Client: A histidine set among methionines on neighbouring strands is the striking feature of this site. The target is the copper chaperone PCu(A)C from an actinomycete, from a family known for handling copper. The binder is a 93-residue minibinder.

Target sequence: MKFGTAFASSFVLILASCGGSDPVTVSDAWARSSPSGVTMGAAYFDITSVDDDLLVAVSVSSDVAARAEIHEVVKVMDMGDDEMHDHDMGDDGMHDDAMSMQEMDALDLPAGTLVQLAPGGYHIMLIDLAKPLVVGETFDFTLDFDQAPDLTVTIEVSDR

Starting binder sequence: MEVTPEELLKIAKEELEILKKKYKKDIKIEKIKFAGGEKGIVVYDKNGKPLLVFYPFEGVLIVEIENGKYIAPASKKEYEKALKEILKEIEKQ

Backbone model:
């Protein structure tokens, strides 16, 4: 005798909170805190795109900053090649290993590749902060891509 | 022989003290510190408004000027040229 137990239909609660079809995923998003008087900030995150794409712009509320820019910190070694032919750098230009920061028009997102925005590399600069960035507060970026739809990312202010 | 942001800050502080003394500019030079331990300076006018902020970021010296303008000089030569131009503008005020 079986009490109609043929439907141990384990109620499988499928929590579809993660769509495996999301074209872009972002994780570990944070921004450094800023002291009073400083009006520039820096933010970081990990990003993976399913297909080849470009991050072409980042926007932020004017309550947070006037604009956001995609930047890279690079080591300027030996001035590569052509800088050696222009010696206006004089005595200081001889094999100077200097750091440089430069705005990028776009960040390349090769398909299926984790791209890290992290200290010492790529980052998002916040320009003209409306107020200091305080640990524990959050704000949003809107990420604009060449191919994928816009993505809103929540940034936590945290000194890592 | 790499020139660090800290060395560039020292040059800036020396030039600002000269400007303050020689031309009797009413400016206030104060230290700031980031949570990560990085140190910078802020220059205030007589009313307490920030005119310039100097701080290291990722091996680069950032110089904030007013209204969201900034420079991030890639070399000591570029820095000294930019600093001279900035200080000339402050001197005129």
């Amino acid at each position: 005798m079986k009490f109609g137990t043929a439907f141990a239909s384990s109620f499988v609660l499928i929590l579809a909170s993660c769509g495996g079809s999301d074209p872009v995923t972002v994780s570990d998003a944070w921004a450094r805190s800023s002291p009073s008087g400083v009006t520039m900030g820096a933010a970081y995150f990990d990003i993976t795109s399913v297909d080849d794409d470009l991050l072409v712009a980042v926007s932020v509320s004017s309550d947070v900053a006037a604009r956001a820019e995609i930047h890279e910190v690079v080591k300027v070694m030996d001035m590569g090649d052509d800088e050696m032919h222009d010696h206006d750098m004089g005595d200081d230009g001889m094999h100077d290993d200097a750091m440089s920061m430069q705005e990028m028009d776009a960040l390349d997102l090769p398909a299926g590749t984790l791209v890290q925005l992290a200290p010492g590399g790529y980052h998002i600069m916040l320009i003209d902060l409306a107020k200091p960035l305080v640990v524990g507060e959050t704000f949003d970026f809107t990420l604009d891509f060449d191919q994928a739809p816009d993505l809103t990312v929540t940034i936590e202010v945290s000194d890592r | 022989m790499e020139v660090t942001p800290e060395e560039l800050l020292k040059i800036a502080k020396e030039e600002l003290e000269i400007l303050k003394k020689k031309y009797k500019k009413d400016i206030k030079i104060e230290k700031i510190k980031f949570a990560g331990g990085e140190k910078g300076i802020v220059v205030y006018d007589k009313n307490g408004k920030p005119l310039l902020v100097f701080y290291p970021f990722e091996g680069v010296l950032i110089v904030e000027i007013e209204n969201g303008k900034y420079i991030a000089p890639a070399s000591k030569k570029e820095y000294e040229k930019a600093l001279k131009e900035i200080l000339k503008e402050i001197e005129k005020q």

What does the starting model show between them?

Consultant: First, a caution: the structures and the binding outcomes discussed here are all computed, not measured in any experiment. In the starting model, the binder's Phe57 lies against that histidine, His123, and also against the target's Met101, Met125, Ala42 and Arg32. Around it, binder Glu38 forms a salt bridge with target Arg32, Tyr70 covers Met40, His71 and Met101, and Glu58 reaches a loop at Pro119 and Gly120. This starting design is the first reference.

Client: The first round joins two swaps in the binder, E38D/E58G. How does it fare?

Consultant: It is strongly disfavored by the calculation, so the reference stands. Glu38, on the second strand, pairs with target Arg32. Glu58, in a loop, rests on Val73 and Pro119 and hydrogen-bonds to the backbone of Gly120. With both changed, the model finds no placement it trusts. Asp keeps the charge but is shorter, and Gly has no side chain to offer, so lost reach is a fair inference; the swaps can't be separated.

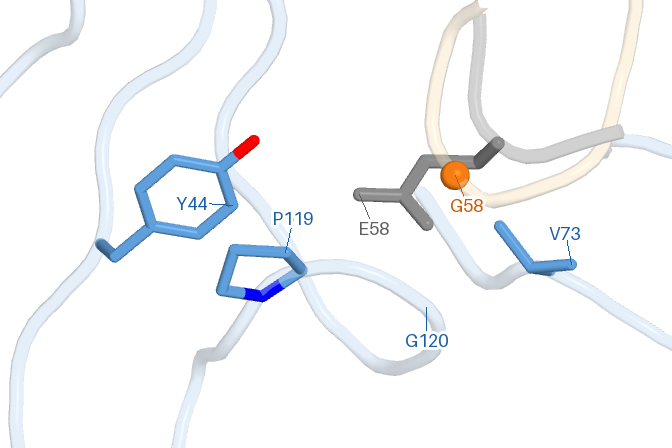
Close-up of E58G, with the old side chain in gray, the new one in orange and target residues Tyr44, Val73, Pro119 and Gly120 in blue. Here and below, any dashes link polar atoms that lie close in one sampled model; the discussion ignores those that don't recur across predictions.

Client: What about E58L/I62F?

Consultant: Predicted affinity decreases sharply, and neither swap is kept. Ile62, on the fourth strand, sits against target Met101, while Glu58 holds its loop contacts. The variant has no dependable pose, so its new contacts can't be read. Leu cannot form the hydrogen bond Glu58 makes to Gly120, which may matter, though I62F could share the blame.

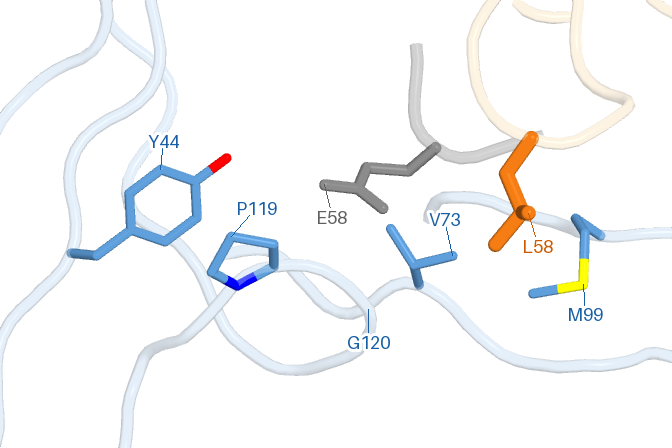
Close-up of E58L laid onto the earlier design's pose, near target residues Val73, Pro119 and Gly120.

Client: Then A35Y/G59V, two loop positions?

Consultant: The modelled interface deteriorates badly, leaving the reference as it was. Binder Ala35 nestles against target Asp159, and Gly59 only grazes Met99. Both swaps put a larger side chain where a small one sat, so crowding is a plausible inference, but no reliable pose is left to confirm it.

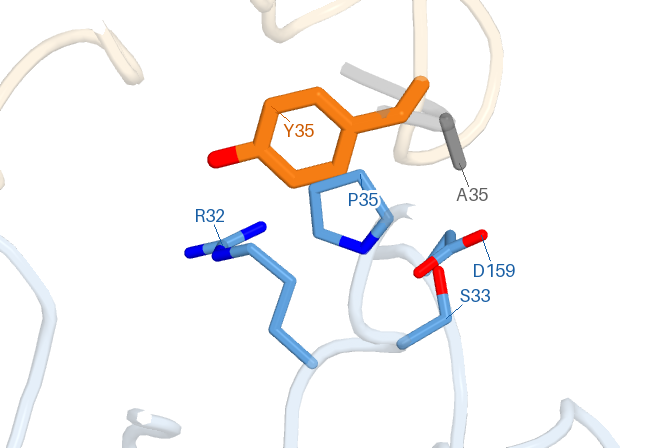
Close-up of A35Y, with target residues Arg32, Pro35 and Asp159.

Client: And E2Q/E38Q?

Consultant: The calculation disfavors this pair by a wide margin; both glutamates stay. Glu2, in a loop near the start of the chain, has no lasting contact with the target. Glu38 has its salt bridge to Arg32, and Gln, being neutral, cannot replace it. That is the likelier source of the drop, though the round doesn't isolate it, and the binding mode is no longer resolved.

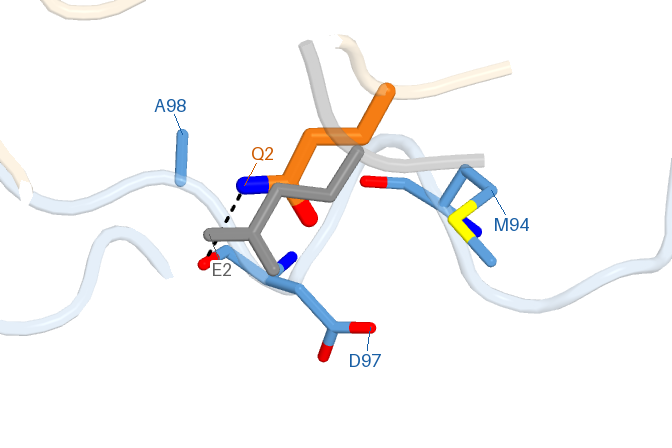
Close-up of E2Q, with target residues Met94, Asp97 and Ala98.

Client: Position 38 again, now as E38Y/V53L. Does an aromatic do the job?

Consultant: Predicted affinity falls steeply, and the reference is untouched. Tyr carries no charge to pair with target Arg32, which may explain part of the loss. Val53, on the third strand, makes only slight contact with Gly37 and Val38, so the contacts say little about V53L. The model can't place this variant with confidence.

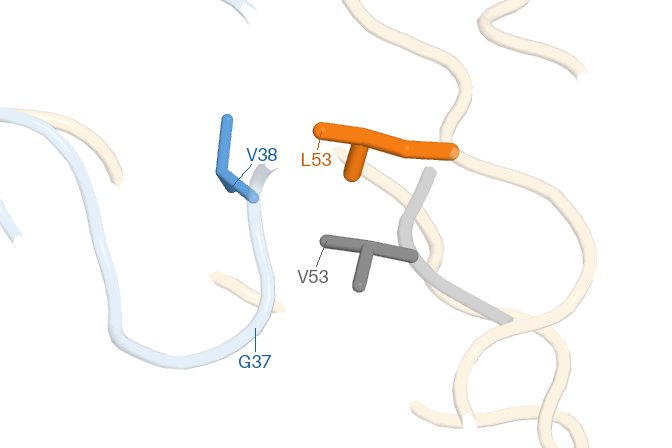
Close-up of V53L, beside target residues Gly37 and Val38.

Client: Next is Y70M/K77H, on the fifth strand and the second helix.

Consultant: This one is heavily disfavored by the calculation, so neither swap carries over. Tyr70 lies across target Met40, His71 and Met101; Lys77 has no steady partner there. Met is nonpolar but lacks the aromatic ring, a reasonable suspect for the loss. The resulting pose is too uncertain to show what replaces those contacts.

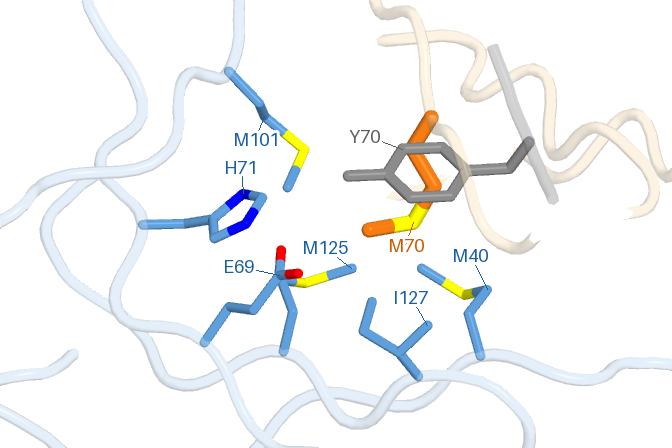
Close-up of Y70M, with target residues Met40, Glu69, His71 and Met101 among those drawn.

Client: How does F34S/V53M do?

Consultant: The modelled interface deteriorates severely, and the reference holds. Phe34, on the first strand, covers target Arg32, Pro35 and Val38. Ser is small and polar, so it probably gives up most of that nonpolar cover. Val53 again has little to lose, and with no trusted pose, the part played by V53M stays open.

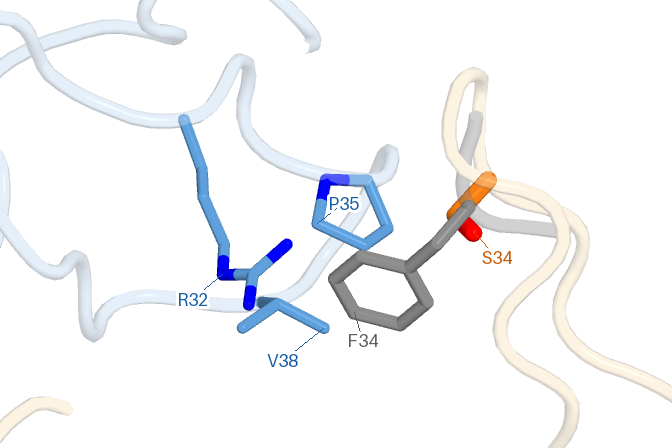
Close-up of F34S, with target residues Arg32, Pro35 and Val38.

Client: Try A35N/E58L, which pairs two loop positions seen before.

Consultant: Predicted affinity drops by a large amount; Ala35 and Glu58 remain. Asn is polar and bigger than the Ala that sits against Asp159, while Leu again lacks the means to hydrogen-bond to Gly120. Either could contribute, and the model settles on no convincing arrangement.

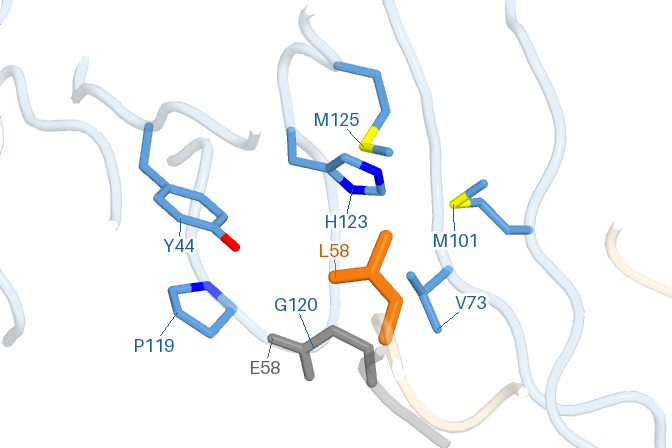
Close-up of E58L laid onto the earlier design's pose, with target residues including Tyr44, Val73, Pro119 and Gly120.

Client: And F34E/E64D?

Consultant: The pair is disfavored by the calculation, again by a large margin, and goes no further. Position 34 loses its nonpolar ring beside Pro35 and Val38, the likeliest problem. Glu64, on the fourth strand, touches Val38, Thr39 and Met40 and hydrogen-bonds to Thr39 and to the backbone of Thr39 and Met40. Asp is similar but shorter. No firm pose shows which contacts survive.

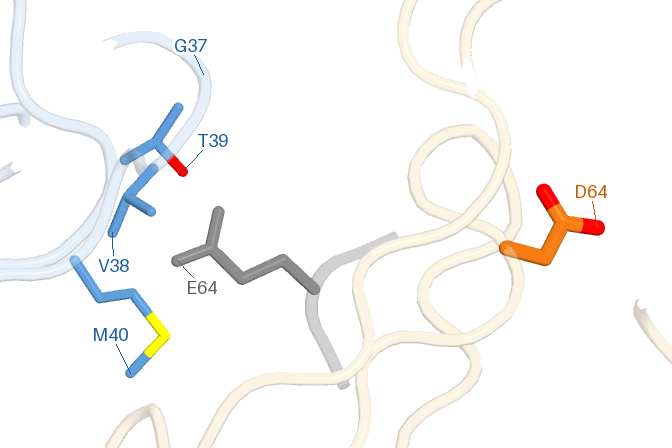
Close-up of E64D laid onto the earlier design's pose, with target residues Gly37, Val38, Thr39 and Met40.

Client: Now E2V/E58Q. What happens?

Consultant: Predicted affinity increases clearly, and both swaps enter the reference. Val2 now rests on target Asp96, where Glu2 had no steady contact. Gln58 keeps Pro119 and hydrogen-bonds to Tyr44, in place of Glu58's contacts with Val73 and the Gly120 backbone. Gln can hydrogen-bond without carrying a charge, which may suit this spot, but the gain belongs to the pair.

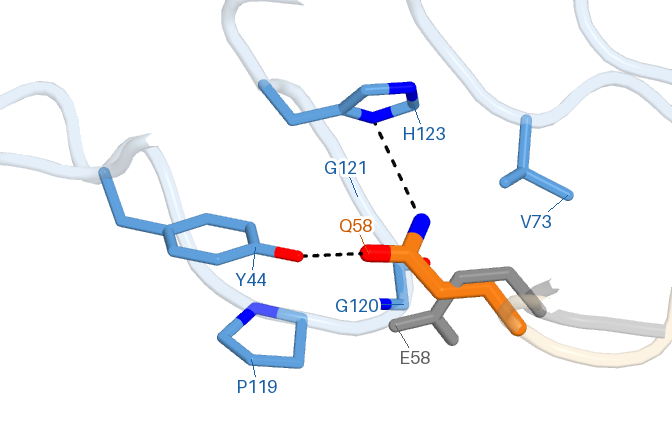
Close-up of E58Q, with target residues Tyr44, Val73, Pro119, Gly120, Gly121 and His123.

Client: On that new reference, what of I32V/N67S?

Consultant: The modelled interface deteriorates greatly, so Ile32 and Asn67 stay. Binder Ile32, on the first strand, brushes target Pro35, Ser36 and Val38; Asn67, in a loop, brushes Asp128. Both swaps are modest and the contacts slight, so the contacts don't account for so large a loss. The model offers no reliable pose to help.

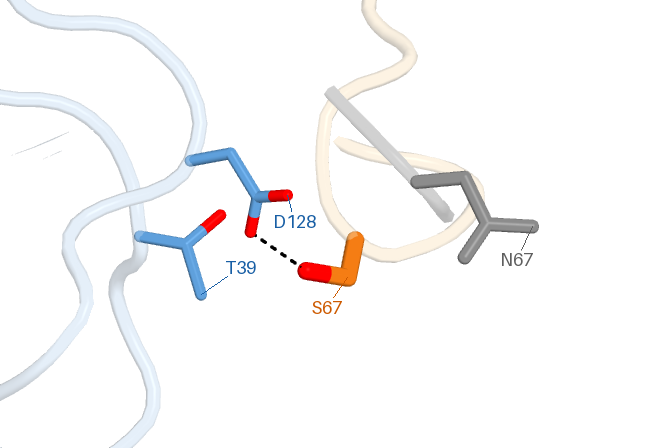
Close-up of N67S, with target residues Thr39 and Asp128.

Client: V60R/P73W makes bigger changes. The outcome?

Consultant: It is strongly disfavored by the calculation, and the reference keeps Val60 and Pro73. Val60, on the fourth strand, sits on target Met99 and Ser100. A charged Arg is a poor replacement for a nonpolar side chain against Met99, which is a likely factor. Pro73 has no steady target contact, so the effect of Trp there is unclear, and the pose is unresolved.

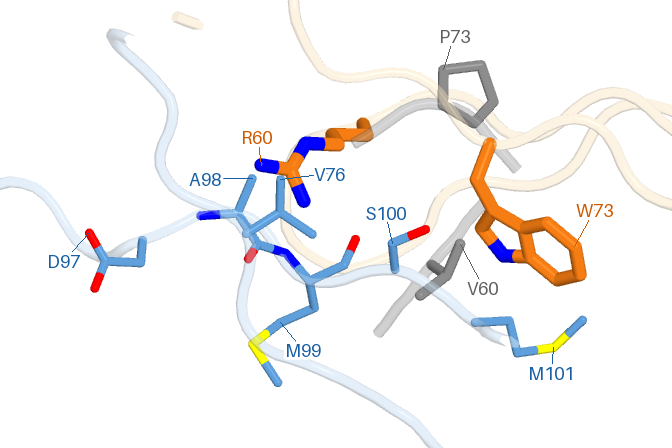
Close-up of V60R/P73W laid onto the earlier design's pose, with target residues including Asp97, Met99, Ser100 and Met101.

Client: Next, V53T/E64I, on the third and fourth strands.

Consultant: The modelled interface improves, a plain gain, and both swaps join Val2 and Gln58 in the reference. Thr53 hydrogen-bonds to the backbone of target Gly37, which Val53 merely grazed. Ile64 gives up Glu64's hydrogen bonds and rests on Met40, where a nonpolar side chain plausibly fits better. Elsewhere, Glu38 shows its salt bridge to Arg32, Tyr55 moves from Val38 to Met40, and Gln58 regains Val73, while Phe34 and Phe57 leave Arg32. The swaps share the credit.

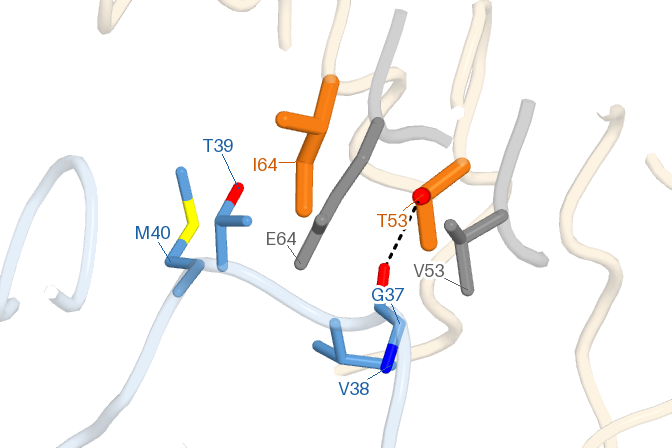
Close-up of E64I/V53T, with target residues Gly37, Val38, Thr39 and Met40.

Client: With that reference, how does E38Q/F57S come out?

Consultant: Predicted affinity decreases drastically; neither swap is adopted. Phe57, on the third strand, covers target Ala42, Met101, His123 and Met125, and Glu38 pairs with Arg32. Ser is too small to cover that nonpolar patch, and Gln has no charge for Arg32. Both losses look costly, though they can't be weighed apart without a trustworthy pose.

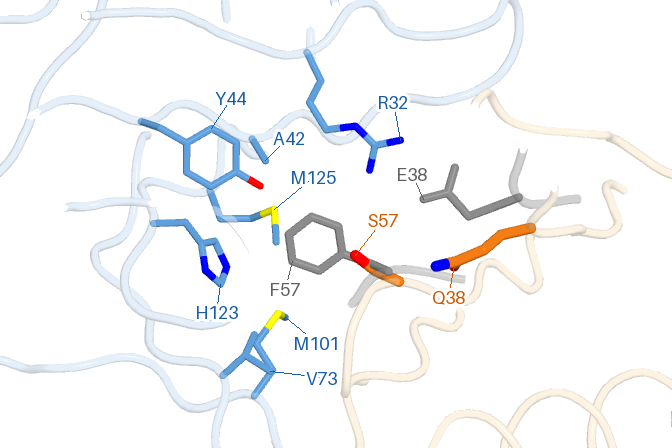
Close-up of F57S/E38Q laid onto the earlier design's pose, with target residues including Arg32, Met101, His123 and Met125.

Client: And V60I/Y70D?

Consultant: The pair is disfavored by the calculation, and by a wide gap, so the reference remains. Tyr70 now rests on Met40 and Ile127 and hydrogen-bonds to Glu69 and His71. Asp loses the ring and brings a negative charge near Glu69, a probable reason for the drop. Val60 touches Met99, Ser100 and Met101; Ile is a milder change, but its own effect is hidden, as no clear pose emerges.

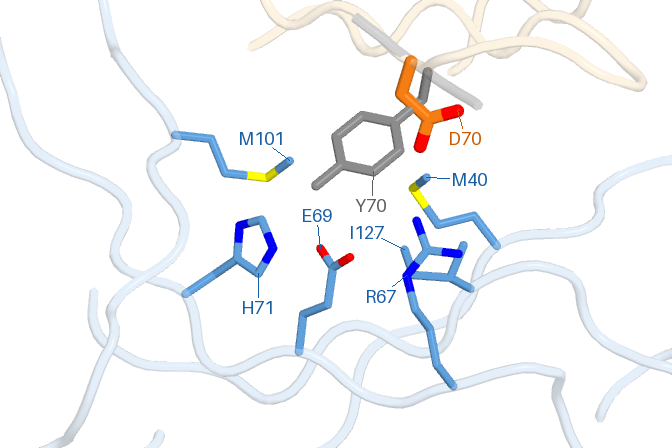
Close-up of Y70D laid onto the earlier design's pose, with target residues including Met40, Glu69, His71 and Ile127.

Client: What does A35K/I64D do?

Consultant: The modelled interface deteriorates heavily, so Ala35 and Ile64 stay. Lys could in principle attract target Asp159, so charge at position 35 doesn't explain the result. Asp64 would set a charge against Met40, where Ile64 sits, and that is the more likely trouble. The model gives no solid pose to settle it.

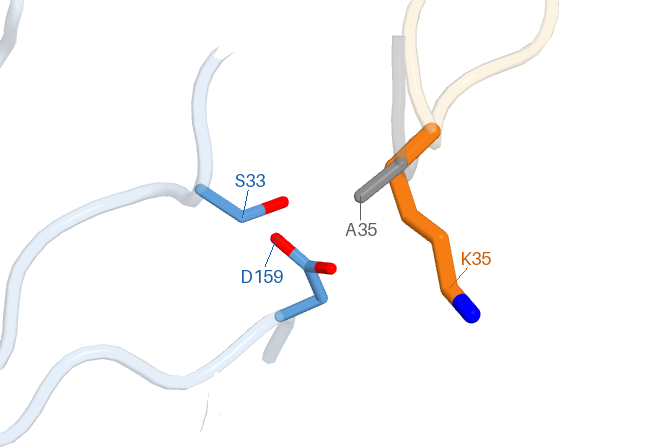
Close-up of A35K, with target residues Ser33 and Asp159.

Client: Which design stands at the end?

Consultant: The reference with E2V/V53T/E58Q/E64I, whose predicted affinity is far higher than the starting design's. Whether it truly binds is unknown.

Final binder sequence: MVVTPEELLKIAKEELEILKKKYKKDIKIEKIKFAGGEKGIVVYDKNGKPLLTFYPFQGVLIVIIENGKYIAPASKKEYEKALKEILKEIEKQ

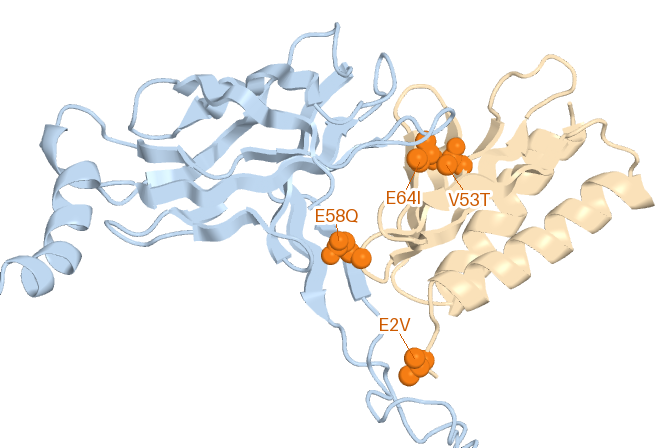
The whole final complex, with the target in pale blue, the binder in pale orange and the side chains that differ from the start as orange spheres.

Client: So what does this target want from a binder?

Consultant: The predictions favor an aromatic centre with nonpolar neighbours and a few well-placed polar groups. Phe57 covers Met101, His123 and Met125, and Phe34 covers Pro35 and Val38; the rounds that put Ser at either position, or Glu at 34, fare badly. Val60, Ile62 and Ile64 supply nonpolar side chains for Met40, Met99 and Met101. Tyr70 appears to need both its ring and its hydrogen bonds, as neither Met nor Asp serves in the rounds that try them.

At the edges, Glu38 suits Arg32, and the rounds with Asp, Gln or Tyr there all come out worse. Position 58 favors Gln, which can reach Val73, Pro119 and the Gly120 backbone; Gly and Leu do not hold up. Thr53 adds a hydrogen bond to the backbone of Gly37, and Ala35 is best left small beside Asp159.

What to avoid, then, is charge facing the methionines, lost aromatic rings, and a broken pairing with Arg32. All of this keeps some doubt, because every round changes two positions at once and no swap is tested alone.